# Shaping a nanobody against a Spo0A homolog

The nanobody covers a largely hydrophobic surface of a bacterial stage 0 sporulation protein A (Spo0A) homolog. A helix presents two phenylalanines beside a stretch of beta strand, with a polar loop on one flank and a second helix on the other.

Target: MRILIAEDDFACRKFLYKFLSLYGDCDITIDGIEAIDAYMIALDEEKPYDLICLDIMMPKMDGKKVLKAIRDIERQREIEESRRVKIIMTTALNDTTNVFDSFESGCEAYAAKPIDTDKFIKVMERLGLINKEG

Starting nanobody: QVQLQESGGGLVQPGGSLRLSCAASGSISSLNVIGWYRQAPGKQRELVAAIATYGFTAYADSVKGRFTISRDNAKNTVYLQMNSLKPEDTAVYYCTAYSNPKKERYWGQGTQVTVSS

In silico complex, binder last:
């Protein structure tokens, strides 16, 4: 499994890297422009990401705009929905501002910070990214 | 074809409590996010609470600590427990949901909540 972690907060980024490296190869980006670039490079190399962990609040381009951009690229390149990357939004903002828009833009899940690893594992299982044998 | 039907609205005194229910005609586990909007006369709709299929919940600042959203998949129902109600909470409350597989937004018809002495 190939994972992109798009997170500008150092503590959260280090935590996610250590945690998710148990499940796959992780790449790190710290702003929204880097995240789109990494996604496109992986797609062009024919080794696309299986999972993107996408922070809503990032420099240069926020995570909602990144989400829309990635889904637009998938449509433009005619990628079948079953082969599209799974995107989990991460947020310290437990308010209603972005929730419906993000799901309507095509994210698979929302995870509150600080990240609960047990809940995150269950999300990955339900998305079919890992086996339920824990 | 998911249909949402709200219930549990009514008249309540300030400081009181009410529990709204949103019953779905299909399985709520297929809905990615379910939420409650409210609209008072002359005001824009406000999303006050949302719950996603994987346990994420969110609240508007105006209701944090007073309202709790929950769901019961076995009953195909989402609940909004509203405590410490204020006159400012007076509105029509609408259940809404989004389904990723269908790429559709669903709305209920609304239930009136009135907080008055």

Residues are numbered sequentially along each chain, without an antibody scheme. All structures and outcomes here are computed, and none has been measured.

At the start, binder V33 and Y98 rest on target F100 and F103, while CDR2 reaches from the target loop at N94 to the helix bearing V123. Each trial modifies the parent, the best design so far.

## 1. Y54->F/Y98->W

Predicted binding is improved by Y54->F/Y98->W. In CDR2, F54 keeps the tyrosine's packing on target V123 and R126. In CDR3, W98 still covers target F100, F103 and E104, and adds a hydrogen bond to the F103 backbone. The broad indole plausibly suits this aromatic patch, though either substitution could be responsible. Both are carried forward.

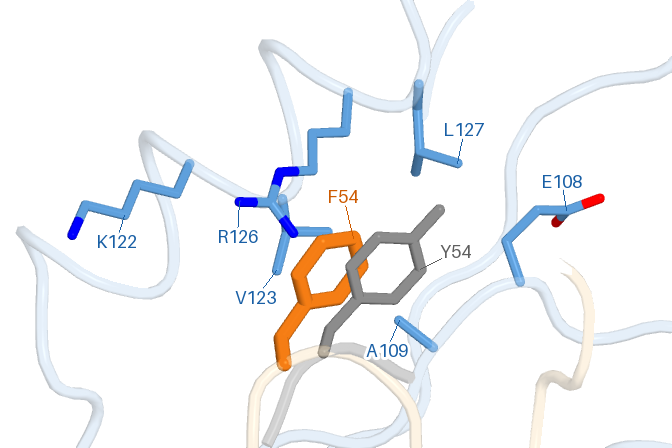
Y54->F near target V123 and R126, with the old side chain gray, the new one orange and target residues blue. These views use one predicted model apiece and draw its polar contacts as dashes; the text goes by what most predictions agree on, which may be fewer bonds.

## 2. N32->R/A52->V/F56->Y/A58->S

N32->R/A52->V/F56->Y/A58->S, spanning CDR1 and CDR2, comes out far behind in the prediction. Binder positions 32 and 52 stay on target F103, but Y56 trades target T91 for A111, and S58 leaves target D95. The backbone hydrogen bonds from binder L47 to target T96 and from binder Y59 to target N94 disappear, suggesting a poorer fit against the loop.

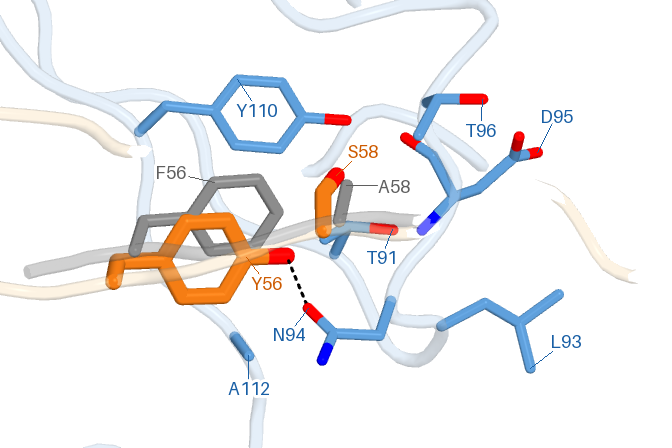
F56->Y/A58->S beside target T91, D95, T96 and Y110.

## 3. R105->Q

R105->Q in CDR3 is expected to reduce affinity. Arginine lies against target F100 and forms a salt bridge with E104. The shorter, neutral glutamine only grazes F100 and cannot pair charges, so both reach and charge probably matter here.

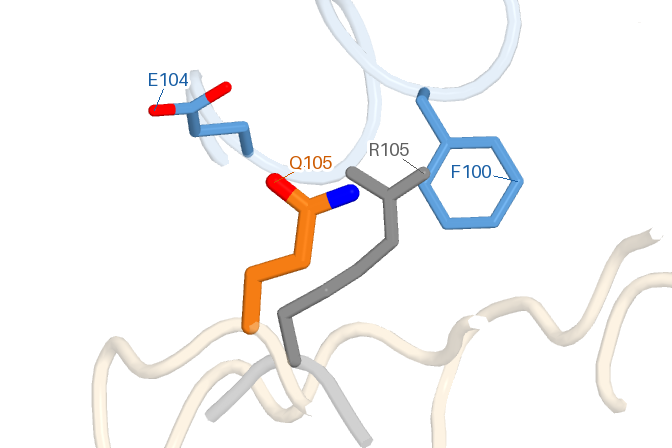
R105->Q beside target F100 and E104.

## 4. N32->S/F56->D/T57->P/A97->S

With N32->S/F56->D/T57->P/A97->S, spread over all three CDRs, predicted binding is reduced. Binder D56 gains a salt bridge to target K119 but gives up the ring's packing on T91, Y110 and A112, probably a poor exchange. Binder P57 loses a light touch on target N94, and binder Y59 loses its bond there. Contacts at positions 32 and 97 are unchanged.

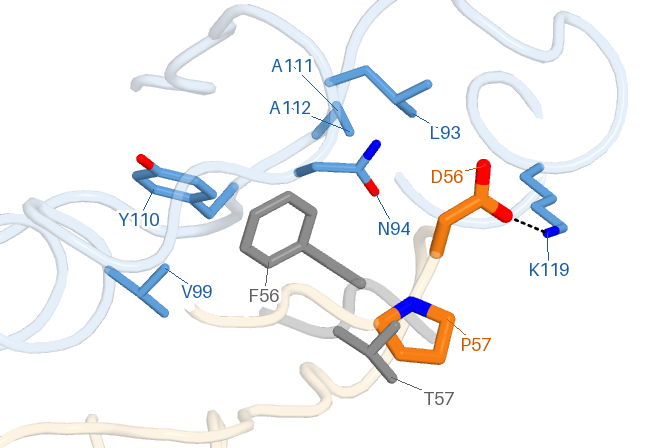
F56->D/T57->P near target N94, Y110, A112 and K119.

## 5. I34->L/T96->N

The pair I34->L/T96->N, in CDR1 and CDR3, falls behind the parent in the prediction. Binder position 34 still brushes target F100, and position 96 still packs against it. Binder Y37 and F56 even gain packing, so the contacts do not explain the decline.

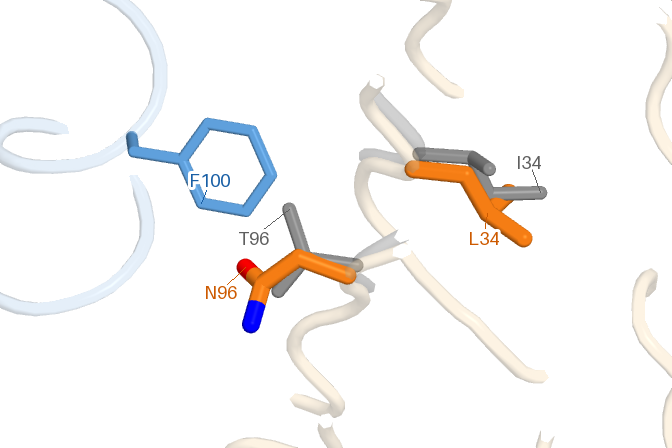
I34->L/T96->N around target F100.

## 6. A58->H

A58->H in CDR2 reduces predicted binding. Alanine sits against target D95 and T96, whereas histidine only skims D95 and T97. Binder L47 and Y59 lose their backbone bonds to this loop, although binder Y37 gains a hydrogen bond to target N98. The ring seems too bulky to let the chains approach closely.

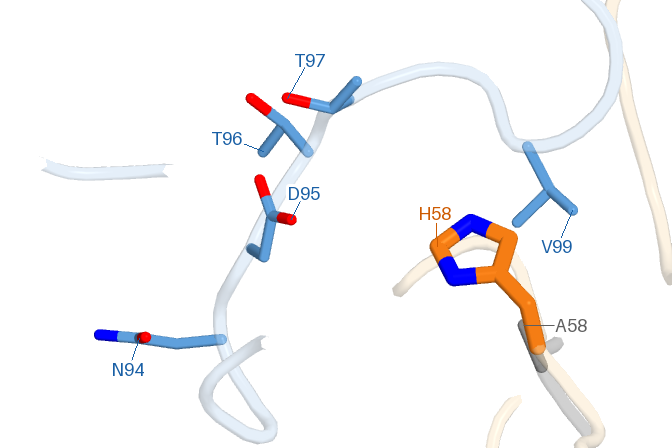
A58->H at the target loop from N94 to T97.

## 7. A58->G

A58->G is expected to enhance affinity, and it joins the parent. Glycine touches the target loop more lightly than alanine does, the neighboring backbone bonds survive, and binder F56 shifts from target T91 to V99. Removing the methyl group may let CDR2 settle more comfortably, even at the cost of direct contact.

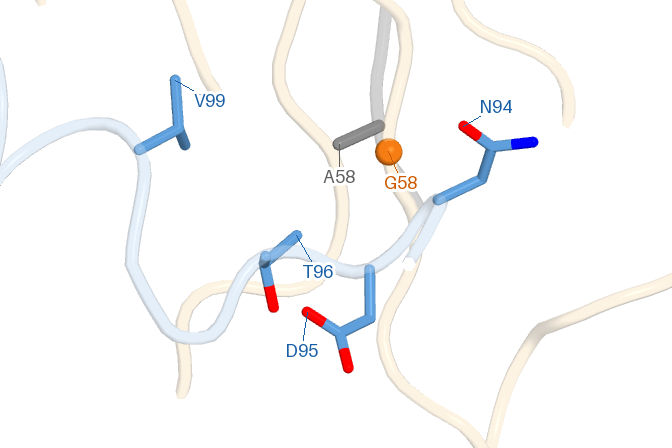
A58->G beside target N94, D95, T96 and V99.

## 8. L31->F/N32->G/I34->L/F54->M

L31->F/N32->G/I34->L/F54->M comes out ahead in the prediction, and all four substitutions are kept. In CDR2, F54 rests on target A109, V123 and R126, while the flexible M54 reaches I88, A111, K119, F120 and V123 and pairs its backbone with A112. Binder T53 and K64 gain hydrogen bonds to target Y110 and N94, respectively.

In CDR1, F31 makes no lasting contact, G32 eases off target F103, and L34 still brushes F100. Methionine is thus the likeliest contributor, though it is not tested alone.

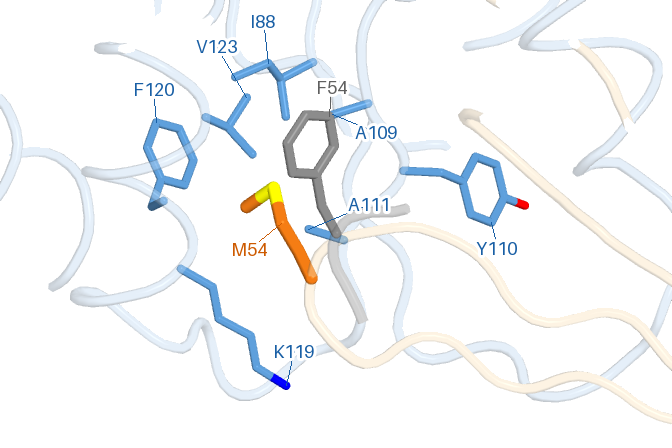
F54->M among target I88, A111, F120 and V123.

## 9. G32->N/V33->A/T53->I/G58->H

Predicted binding is sharply reduced by G32->N/V33->A/T53->I/G58->H. In CDR1, N32 bonds to the target E108 backbone, but A33 no longer reaches target V99. In CDR2, I53 packs against target A109 and R126 and lacks the hydroxyl that bonds to Y110. Binder L47 and M54 lose their backbone bonds. Histidine may again crowd the loop, as in trial 6.

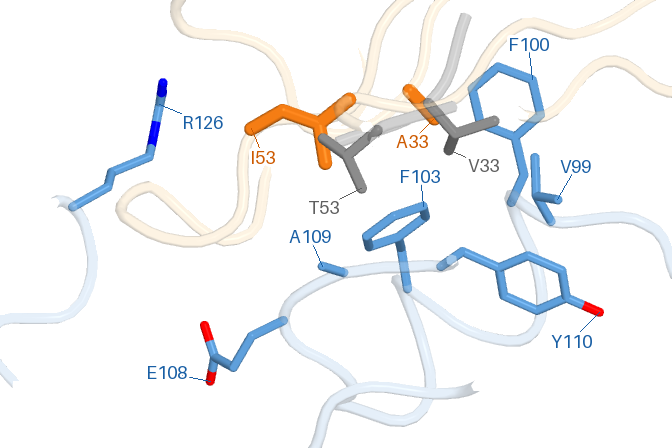
V33->A/T53->I near target V99, F103, Y110 and R126.

## 10. G32->L/F56->Y/G58->S/Y59->F

G32->L/F56->Y/G58->S/Y59->F is expected to reduce affinity greatly. Binder L32 gains packing on target F103 and E108, and Y56 bonds to the target D95 backbone. However, binder F59 leaves target N94, and binder L47 releases target T96. Trial 2 shares Y56 and S58 and loses the same bonds, which casts suspicion on that pair without separating them.

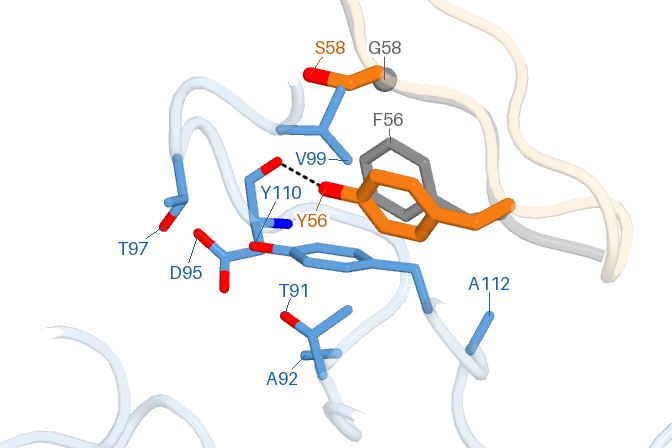
F56->Y/G58->S beside target D95, T97 and Y110.

## 11. M54->Y/W98->Y

Restoring the starting tyrosines with M54->Y/W98->Y reduces predicted binding. Binder Y54 contacts only target V123 and R126, forfeiting methionine's reach toward I88 and F120 and its bond to A112. Binder Y98 keeps target F103 and E104 but loses F100. Either loss could account for the result.

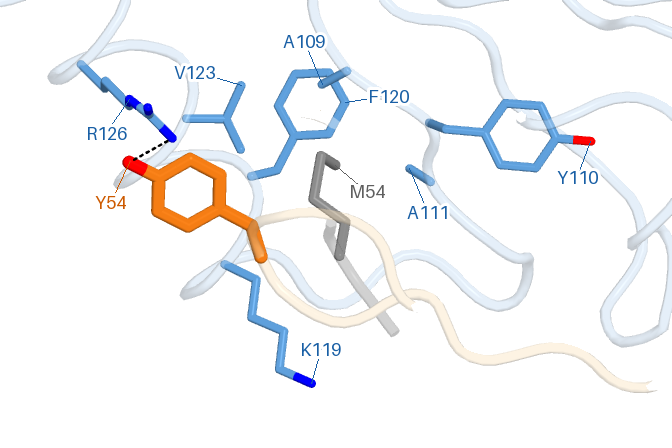
M54->Y near target A111, F120, V123 and R126.

## 12. W98->V

On its own, W98->V in CDR3 comes out behind in the prediction. Valine meets the same target residues, F100, F103 and E104, with a much smaller surface. Farther away, binder L47 and M54 lose their backbone bonds, so the indole may help orient the whole nanobody.

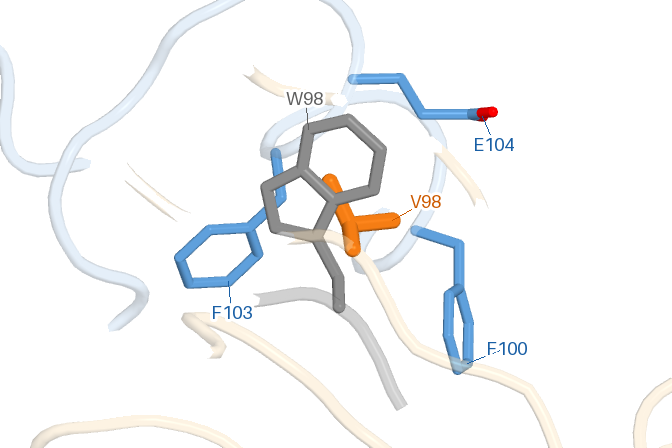
W98->V against target F100, F103 and E104.

## 13. M54->Q/F56->I/T96->I/R105->V

M54->Q/F56->I/T96->I/R105->V, in CDR2 and CDR3, strongly reduces predicted binding. No reliable arrangement of the complex emerges, so the new contacts are unknown. In the parent, M54 and F56 supply hydrophobic packing, T96 meets target F100, and R105 pairs with target E104. Disturbing them together probably removes too much support.

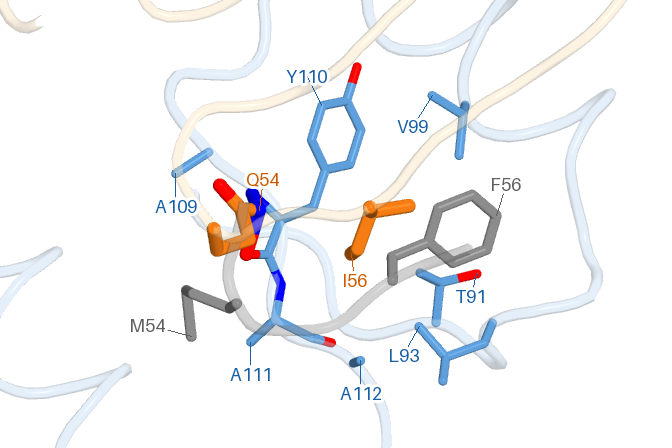
M54->Q/F56->I near target T91, V99, Y110 and A111.

## 14. G32->F/V33->L

The CDR1 pair G32->F/V33->L leaves the design far behind in the prediction. In the parent, G32 skims target F103 and V33 fits against target V99, F100 and F103. The larger side chains may overfill this space, but the modelled placement is too uncertain to confirm it.

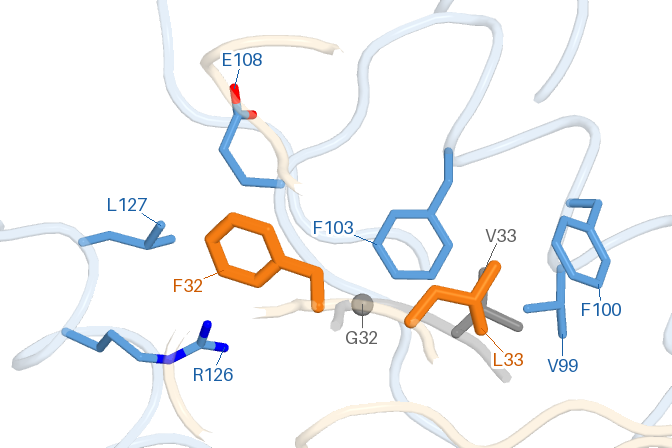
G32->F/V33->L beside target V99, F100 and F103.

## 15. A52->M/T53->I/W98->L/R105->V

A large drop in affinity is expected from A52->M/T53->I/W98->L/R105->V. In CDR2, it adds bulk beside target F103 and removes the hydroxyl bonded to Y110. In CDR3, it removes the indole and the charge that face target F100 and E104. The complex cannot be modelled with confidence, and no single cause can be assigned.

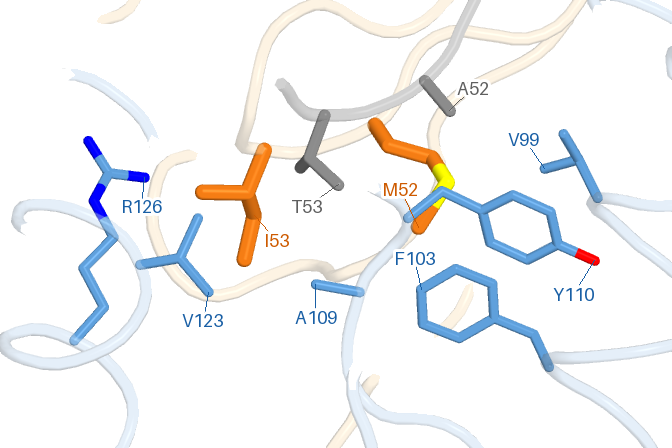
A52->M/T53->I near target F103, A109 and Y110.

## 16. G55->F/T96->W

With G55->F/T96->W, predicted binding is greatly reduced. In the parent, G55 of CDR2 lies near target A112 and K119, and T96 of CDR3 rests on target F100. Large rings may not fit at these sites, although there is no dependable structure to show a clash.

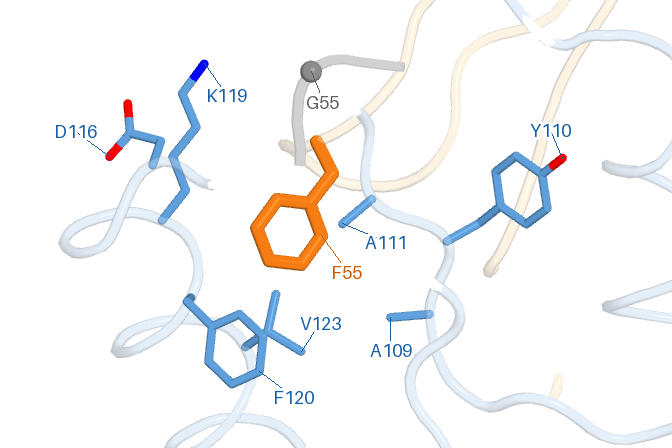
G55->F near target A111, K119 and F120.

## The final design

The best design comes from trial 8 and is far ahead of the start in the prediction. It carries L31->F/N32->G/I34->L/Y54->M/A58->G/Y98->W.

Final nanobody: QVQLQESGGGLVQPGGSLRLSCAASGSISSFGVLGWYRQAPGKQRELVAAIATMGFTGYADSVKGRFTISRDNAKNTVYLQMNSLKPEDTAVYYCTAWSNPKKERYWGQGTQVTVSS

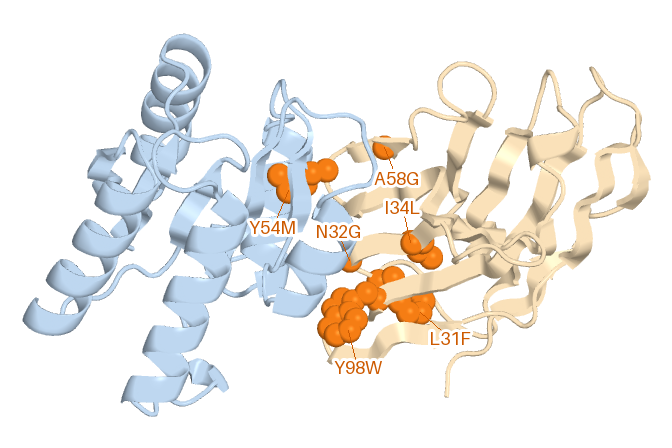
The final complex, with the target pale blue, the binder pale orange and side chains that differ from the start as orange spheres.

## What this target wants

Over target F100 and F103, the predictions favor a broad tryptophan at binder position 98, supported by the compact V33, A52 and T96. Binder R105 supplies the long, positive side chain that reaches target E104.

Along the target's strands, the favored design places a flexible hydrophobic methionine at binder position 54, a phenylalanine at 56 and a hydrogen-bonding threonine at 53. Against the polar loop, glycine at 58 fares best, with binder L47 and Y59 making backbone bonds.

The predictions discourage bulk at position 58, a small residue at 98 and loss of the charge at 105. Large side chains at 32, 33, 52, 55 and 96 also look unfavorable, though they appear only in combined substitutions. New side-chain contacts are generally a poor trade when they cost the existing backbone bonds to the target loop.